# Substitutions in a minibinder against the chitobiose-specific EIIB component

The target is the N,N'-diacetylchitobiose-specific EIIB component of the Escherichia coli PTS system.

Target sequence: MEKKHIYLFCSAGMSTSLLVSKMRAQAEKYEVPVIIEAFPETLAGEKGQNADVVLLGPQIAYMLPEIQRLLPNKPVEVIDSLLYGKVDGLGVLKAAVAAIKKAAAN

Starting binder sequence: MSAVIRRFVHVAANNEEFNDEVRAAVRDLHNDYRRSGLSVEEMVDVVRAAFERENPDADEDARAAFESHLEAFSDRAELKSVFDDQ

Computed backbone of the complex, before any changes:
Amino acid sequence: MEKKHIYLFCSAGMSTSLLVSKMRAQAEKYEVPVIIEAFPETLAGEKGQNADVVLLGPQIAYMLPEIQRLLPNKPVEVIDSLLYGKVDGLGVLKAAVAAIKKAAAN
Amino acid sequence: MSAVIRRFVHVAANNEEFNDEVRAAVRDLHNDYRRSGLSVEEMVDVVRAAFERENPDADEDARAAFESHLEAFSDRAELKSVFDDQ
Repeated sequence: MEKKHIYLFCSAGMSTSLLVSKMRAQAEKYEVPVIIEAFPETLAGEKGQNADVVLLGPQIAYMLPEIQRLLPNKPVEVIDSLLYGKVDGLGVLKAAVAAIKKAAAN
Repeated sequence: MSAVIRRFVHVAANNEEFNDEVRAAVRDLHNDYRRSGLSVEEMVDVVRAAFERENPDADEDARAAFESHLEAFSDRAELKSVFDDQ
């Protein structure tokens, strides 16, 4: 089964690291074939080319239009600030999967 | 009532933690759901009705455990739905 790539971009190191860890734990729990990685926001144009969905930390929400321009063929979404602040791995994983599914339906 | 649903109800009500037995029951319920033609919510309603029928006197701990693992079925179905189109 082909894995889907969920790439996060944020300037905040520690809270993004914990969020990614929690997302990976939920993917393992439910046997969801995904690859979840985080990168500095400056790599969005480069790394995002290989993503099935691009998620932006709320601290860099202002970059959404530029990143969408760099990645016109990719779903790009800002992580809900409540989910981010709660470090809600399941909630963010669900949002990522929903974005991938919506993009595939087009 | 299918054997898969009966097993899920028993396993979910009798295991407080999400362990390997619960994971297997959730996986099997998800596979049954995929073959059923029901929506996730319709399957949840069917399974909850089966729990209430089989366990009318369940205590609060058994009910909480069952509902927790039924939620896990819903979460699994939602998360894996993107791969149905692959």

All structures and outcomes here are computational predictions for the binding interface, not measurements.

Step 1. The starting binder is the first template and receives Glu16→Ala, Arg23→Gln and Asp75→Asn. Glu16, in a loop, has no stable target contact. Arg23, in helix 2, hydrogen-bonds to the backbone of target Lys29, and Asp75, in helix 4, lies against target Tyr30 and Lys94, forming a salt bridge with the lysine. Given these substitutions, predicted binding rises, and the variant becomes the template. Ala16 stays off the interface, Gln23 keeps the backbone bond, and Asn75 trades the salt bridge for hydrogen bonds to Tyr30 and Lys94. Binder Arg76 loses its bond to the Tyr30 backbone. A neutral amide may suit position 75, but the gain cannot be assigned to any one substitution.

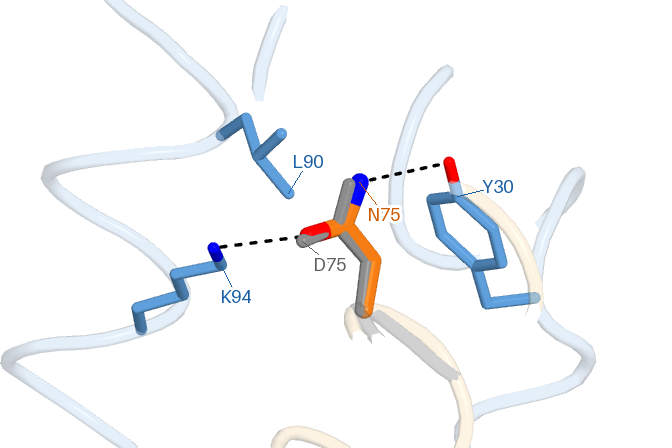
Asp75→Asn with target Tyr30, Leu90 and Lys94, showing the old side chain in gray, the new one in orange and target residues in blue. In every panel, a dashed line is a polar contact in that particular model; some don't hold up in repeat predictions, and the text doesn't count them.

Step 2. Arg76→Lys alters a helix 4 residue that forms a salt bridge with target Glu31. In this model, the substitution appears to leave the binder better at binding the target, and it is carried forward. Lys76 keeps the salt bridge and rests against target Tyr30, while binder Gln23 gains contact with Glu31 and a hydrogen bond to the backbone of target Glu28. Lysine probably fits this space more easily than arginine, with its broad guanidinium group, while supplying the same charge.

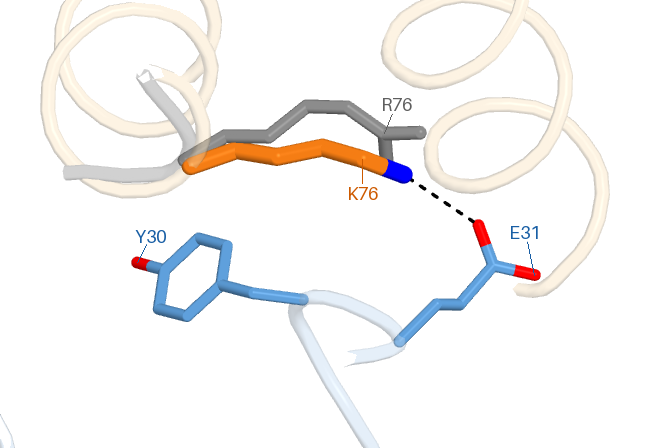
Arg76→Lys with target Tyr30 and Glu31.

Step 3. Lys80→Met replaces a helix 4 residue that hydrogen-bonds to the backbone of target Glu31. Computed binding goes up slightly, and Met80 joins the template. The methionine gives up that bond and settles against target Val32 and Pro33, and binder Lys76 gains a hydrogen bond to the backbone of target Tyr30. Covering this nonpolar stretch of target loop seems to be worth a little more than the lost polar contact.

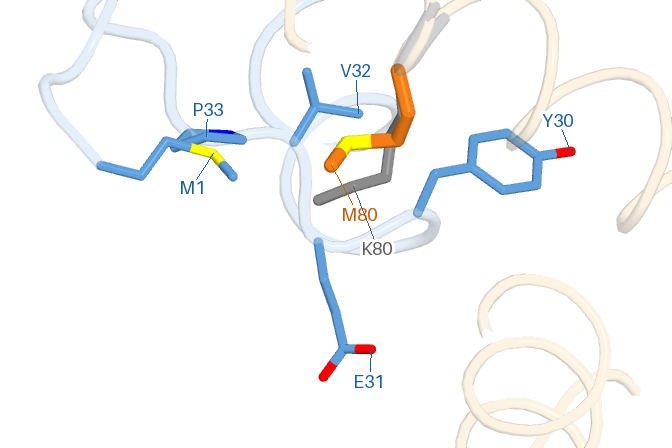
Lys80→Met with target Met1, Tyr30, Glu31, Val32 and Pro33.

Step 4. Gln23→Arg and Asn75→Asp, which restore starting residues, are combined with Val82→Ala. On the target, Gln23 touches Glu31 and bonds to the backbone of Glu28 and Lys29, Asn75 bonds to Tyr30 and Lys94, and loop residue Val82 meets Val97, Ile100 and Lys101. The variant shows slightly reduced predicted binding, so the template stands. Arg23 loses the Glu28 bond, Asp75 regains the Lys94 salt bridge, and Ala82 no longer reaches Ile100. New contacts from binder Phe18, Leu79 and Phe83 to target Tyr30, Leu90 and Val32, respectively, may soften these losses, though the individual effects cannot be separated.

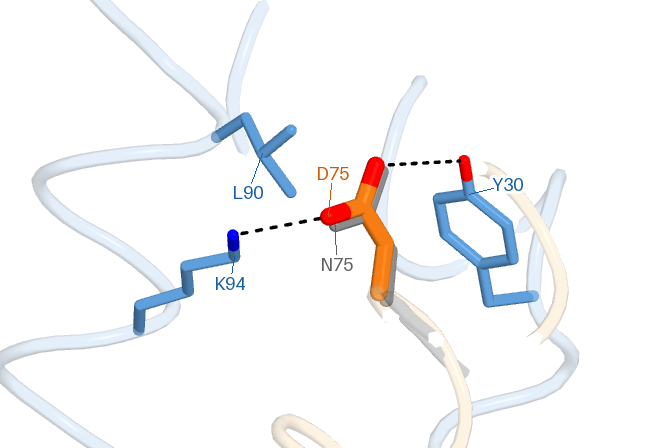
Asn75→Asp with target Tyr30, Leu90 and Lys94.

Step 5. Ala72→Val enlarges a helix 4 side chain that touches target Tyr30. We would expect binding on par with that of the template, which is retained. Val72 also reaches target Lys29, but the salt bridge between binder Lys76 and target Glu31 is lost. The changes may offset each other, or both may be minor.

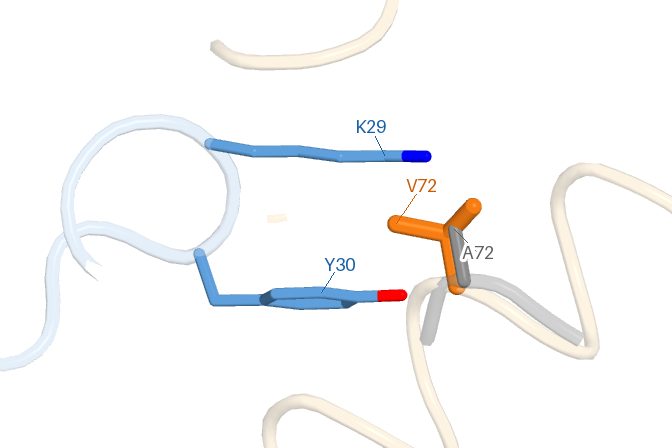
Ala72→Val with target Lys29 and Tyr30.

Step 6. Val82→Leu lengthens the loop side chain that rests on Val97, Ile100 and Lys101 of a target helix. Modelled binding stays level, and Val82 is kept. Leucine meets the same residues, while binder Ser81 loses contact with Lys101. Valine apparently covers this patch well enough that the extra carbon adds little.

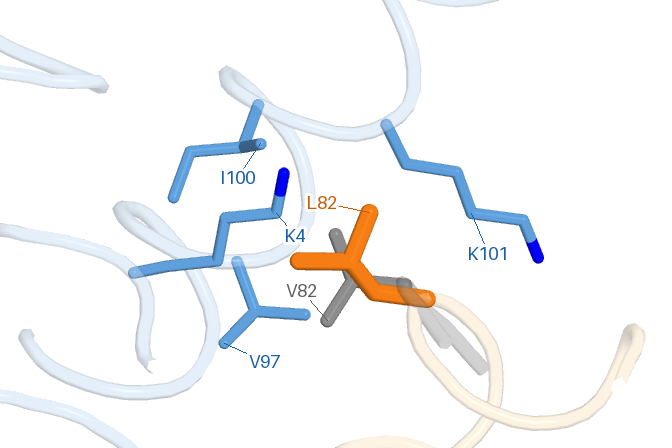
Val82→Leu with target Lys4, Val97, Ile100 and Lys101.

Step 7. Phe18→Tyr, Gln23→Glu and Leu79→Met are made together. Loop residue Phe18 lies against target Lys29, Gln23 engages target Glu28, Lys29 and Glu31, and Leu79, in helix 4, sits among target Tyr30, Val32, Leu93 and Lys94. In this model, the substitutions leave the binder far worse at binding, and none is kept. Tyr18 and Met79 preserve their predecessors' contacts, with Met79 adding target Leu90. Glu23, however, loses the backbone hydrogen bonds and brings a negative charge close to Glu31. Binder Asn75 and Glu78 also stop packing against Lys94, as does Ser81 against target Lys101. Charge repulsion is a plausible cause, but Met79 may contribute too.

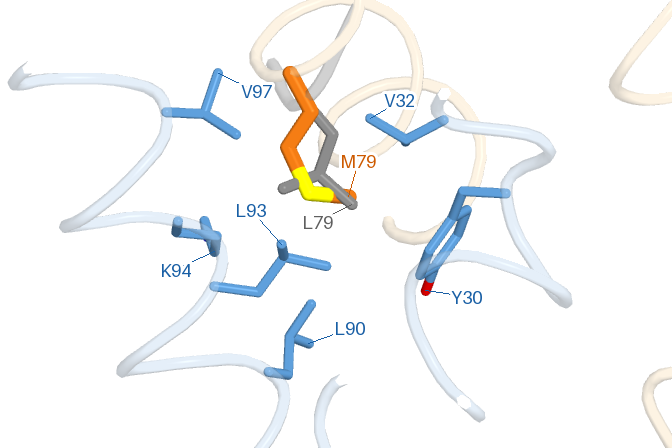
Leu79→Met with target Tyr30, Val32, Leu90, Leu93, Lys94 and Val97.

Step 8. Asn75→His replaces the amide that hydrogen-bonds to target Tyr30 and Lys94. Predicted binding stays put, and the template keeps Asn75. Histidine still touches both residues and bonds to Lys94, but exchanges the Tyr30 hydrogen bond for contact with target Leu90. The ring's larger surface may make up for the missing bond.

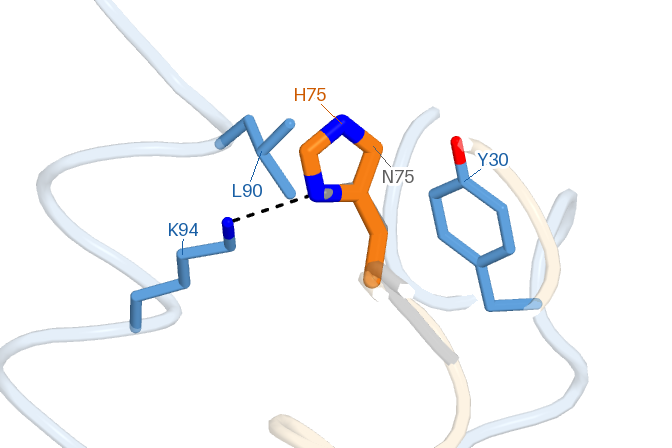
Asn75→His with target Tyr30, Leu90 and Lys94.

Step 9. Ala72→Gln puts a longer, polar side chain where alanine touches target Tyr30. The variant shows essentially unchanged computed binding and is not adopted. Gln72 extends to target Lys29, and binder Gln86 picks up a contact with target Met1. These additions may be too peripheral to matter.

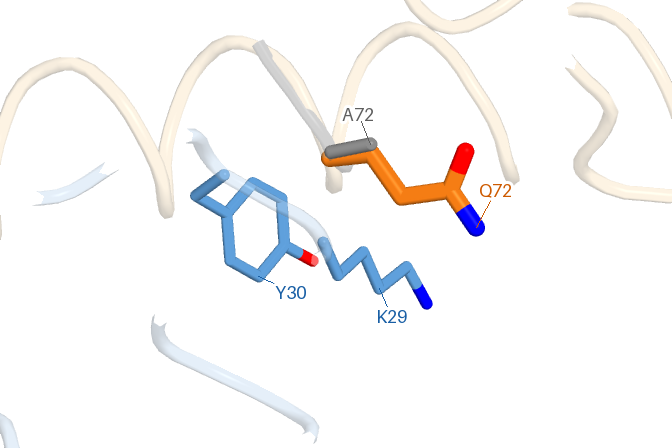
Ala72→Gln with target Lys29 and Tyr30.

Step 10. Lys76→Leu replaces the residue that lies along target Tyr30, bonds to its backbone and pairs with target Glu31. We would expect binding to be far weaker than the template's, so Lys76 stays. Leucine still touches Tyr30 but can make neither polar interaction. Binder Gln23 also loses its hold on target Glu28 and Glu31, and binder Ala72 no longer touches Tyr30. A nonpolar side chain here probably leaves polar target groups without partners and unsettles the neighboring contacts.

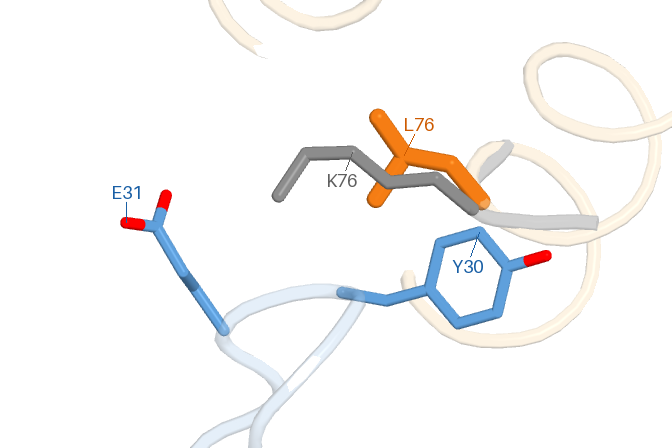
Lys76→Leu with target Tyr30 and Glu31.

Step 11. Ala72→Ser adds a hydroxyl to the small side chain resting on target Tyr30. Given this substitution, predicted binding stays level, and the template is unchanged. Serine keeps the Tyr30 contact, while binder Asn75 sits less closely against target Lys94. Together with valine and glutamine, this suggests that position 72 tolerates a range of size and polarity.

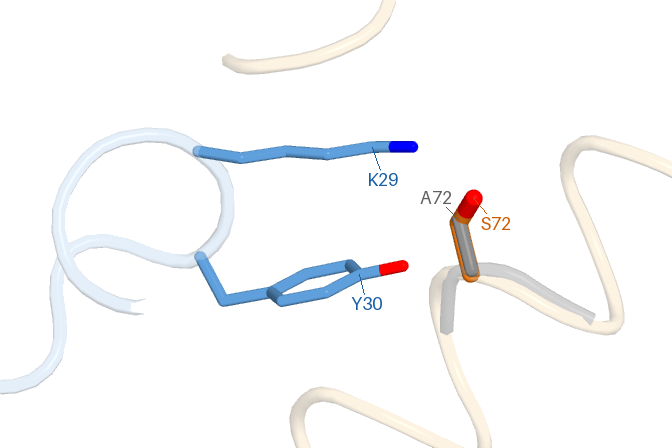
Ala72→Ser with target Lys29 and Tyr30.

Step 12. Lys76→Gln puts a neutral amide in place of the amine that engages target Glu31 and the Tyr30 backbone. In this model, the binder appears worse at binding, and the substitution is dropped. Gln76 keeps both the packing and the backbone bond with Tyr30 but has no salt bridge. The loss is smaller than with leucine, which suggests that hydrogen bonding and positive charge both contribute.

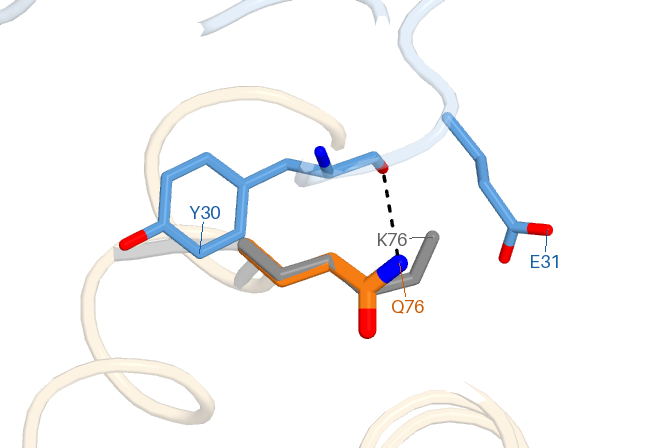
Lys76→Gln with target Tyr30 and Glu31.

Step 13. Phe18→Tyr, now on its own, adds a hydroxyl to the ring that lies against target Lys29. Computed binding holds steady, and Phe18 is kept. Tyr18 makes the same contact, so the large loss in step 7 more likely involves Glu23, Met79 or both. As in step 5, the salt bridge from binder Lys76 to target Glu31 disappears without evident cost. The contacts do not explain this, although a nearby positive charge may help even without close pairing.

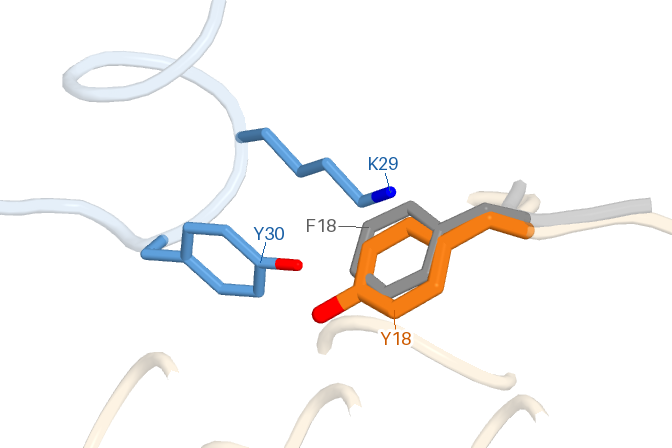
Phe18→Tyr with target Lys29 and Tyr30.

Step 14. Leu79→Glu introduces a carboxylate where leucine sits among target Tyr30, Val32, Leu93 and Lys94. The variant shows greatly reduced predicted binding and is set aside. Its placement on the target is too uncertain for new contacts to be described. The likely reason is the cost of burying a charge in a largely nonpolar pocket, which nearby Lys94 seems unable to offset.

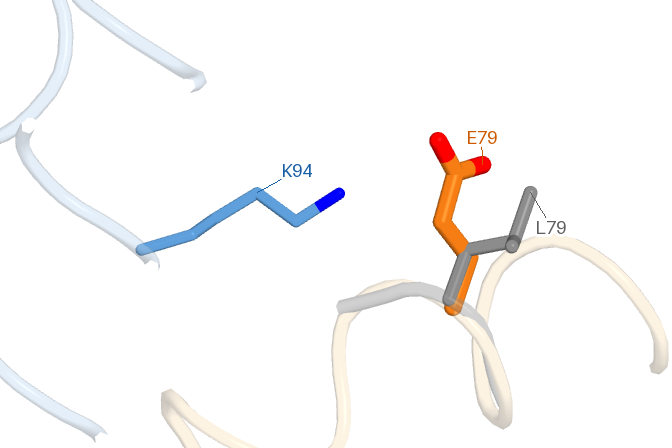
Leu79→Glu with target Lys94, the old binder being superimposed on the new pose.

The best design overall is the template from step 3, carrying Glu16→Ala, Arg23→Gln, Asp75→Asn, Arg76→Lys and Lys80→Met. It is predicted to bind far better than the starting binder, and its interface is modelled with confidence.

Final binder sequence: MSAVIRRFVHVAANNAEFNDEVQAAVRDLHNDYRRSGLSVEEMVDVVRAAFERENPDADEDARAAFESHLEAFSNKAELMSVFDDQ

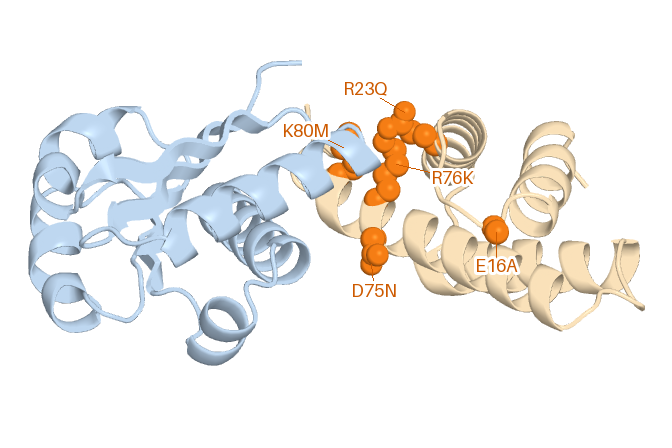
The final complex, with the target in pale blue, the binder in pale orange and side chains that differ from the start as orange spheres.

The predictions favor a binder that combines polar contacts along target Glu28 to Glu31 with nonpolar cover of the adjoining surface, mostly from helix 4. Binder position 76 does best with lysine, which offers a slender chain, a hydrogen-bond donor and a positive charge near Glu31. Position 79 favors a hydrophobic side chain such as leucine among target Tyr30, Val32, Leu93 and Lys94, and methionine at position 80 adds a little over target Val32 and Pro33. Neutral hydrogen-bonding residues appear to suit positions 23 (glutamine) and 75 (asparagine or histidine), although their advantage is seen only in combined substitutions.

Binder Arg27 and Glu78 form salt bridges with target Glu31 and Lys94, and binder Phe83 covers target Met1, Lys4 and Pro33, but their importance is untested. Positions 18 (phenylalanine or tyrosine), 72 (alanine, serine, valine or glutamine) and 82 (valine or leucine) leave some freedom. The predictions disfavor an uncharged residue at position 76, especially a nonpolar one, an acidic residue at position 79 and, less certainly, an acidic residue at position 23 beside target Glu31.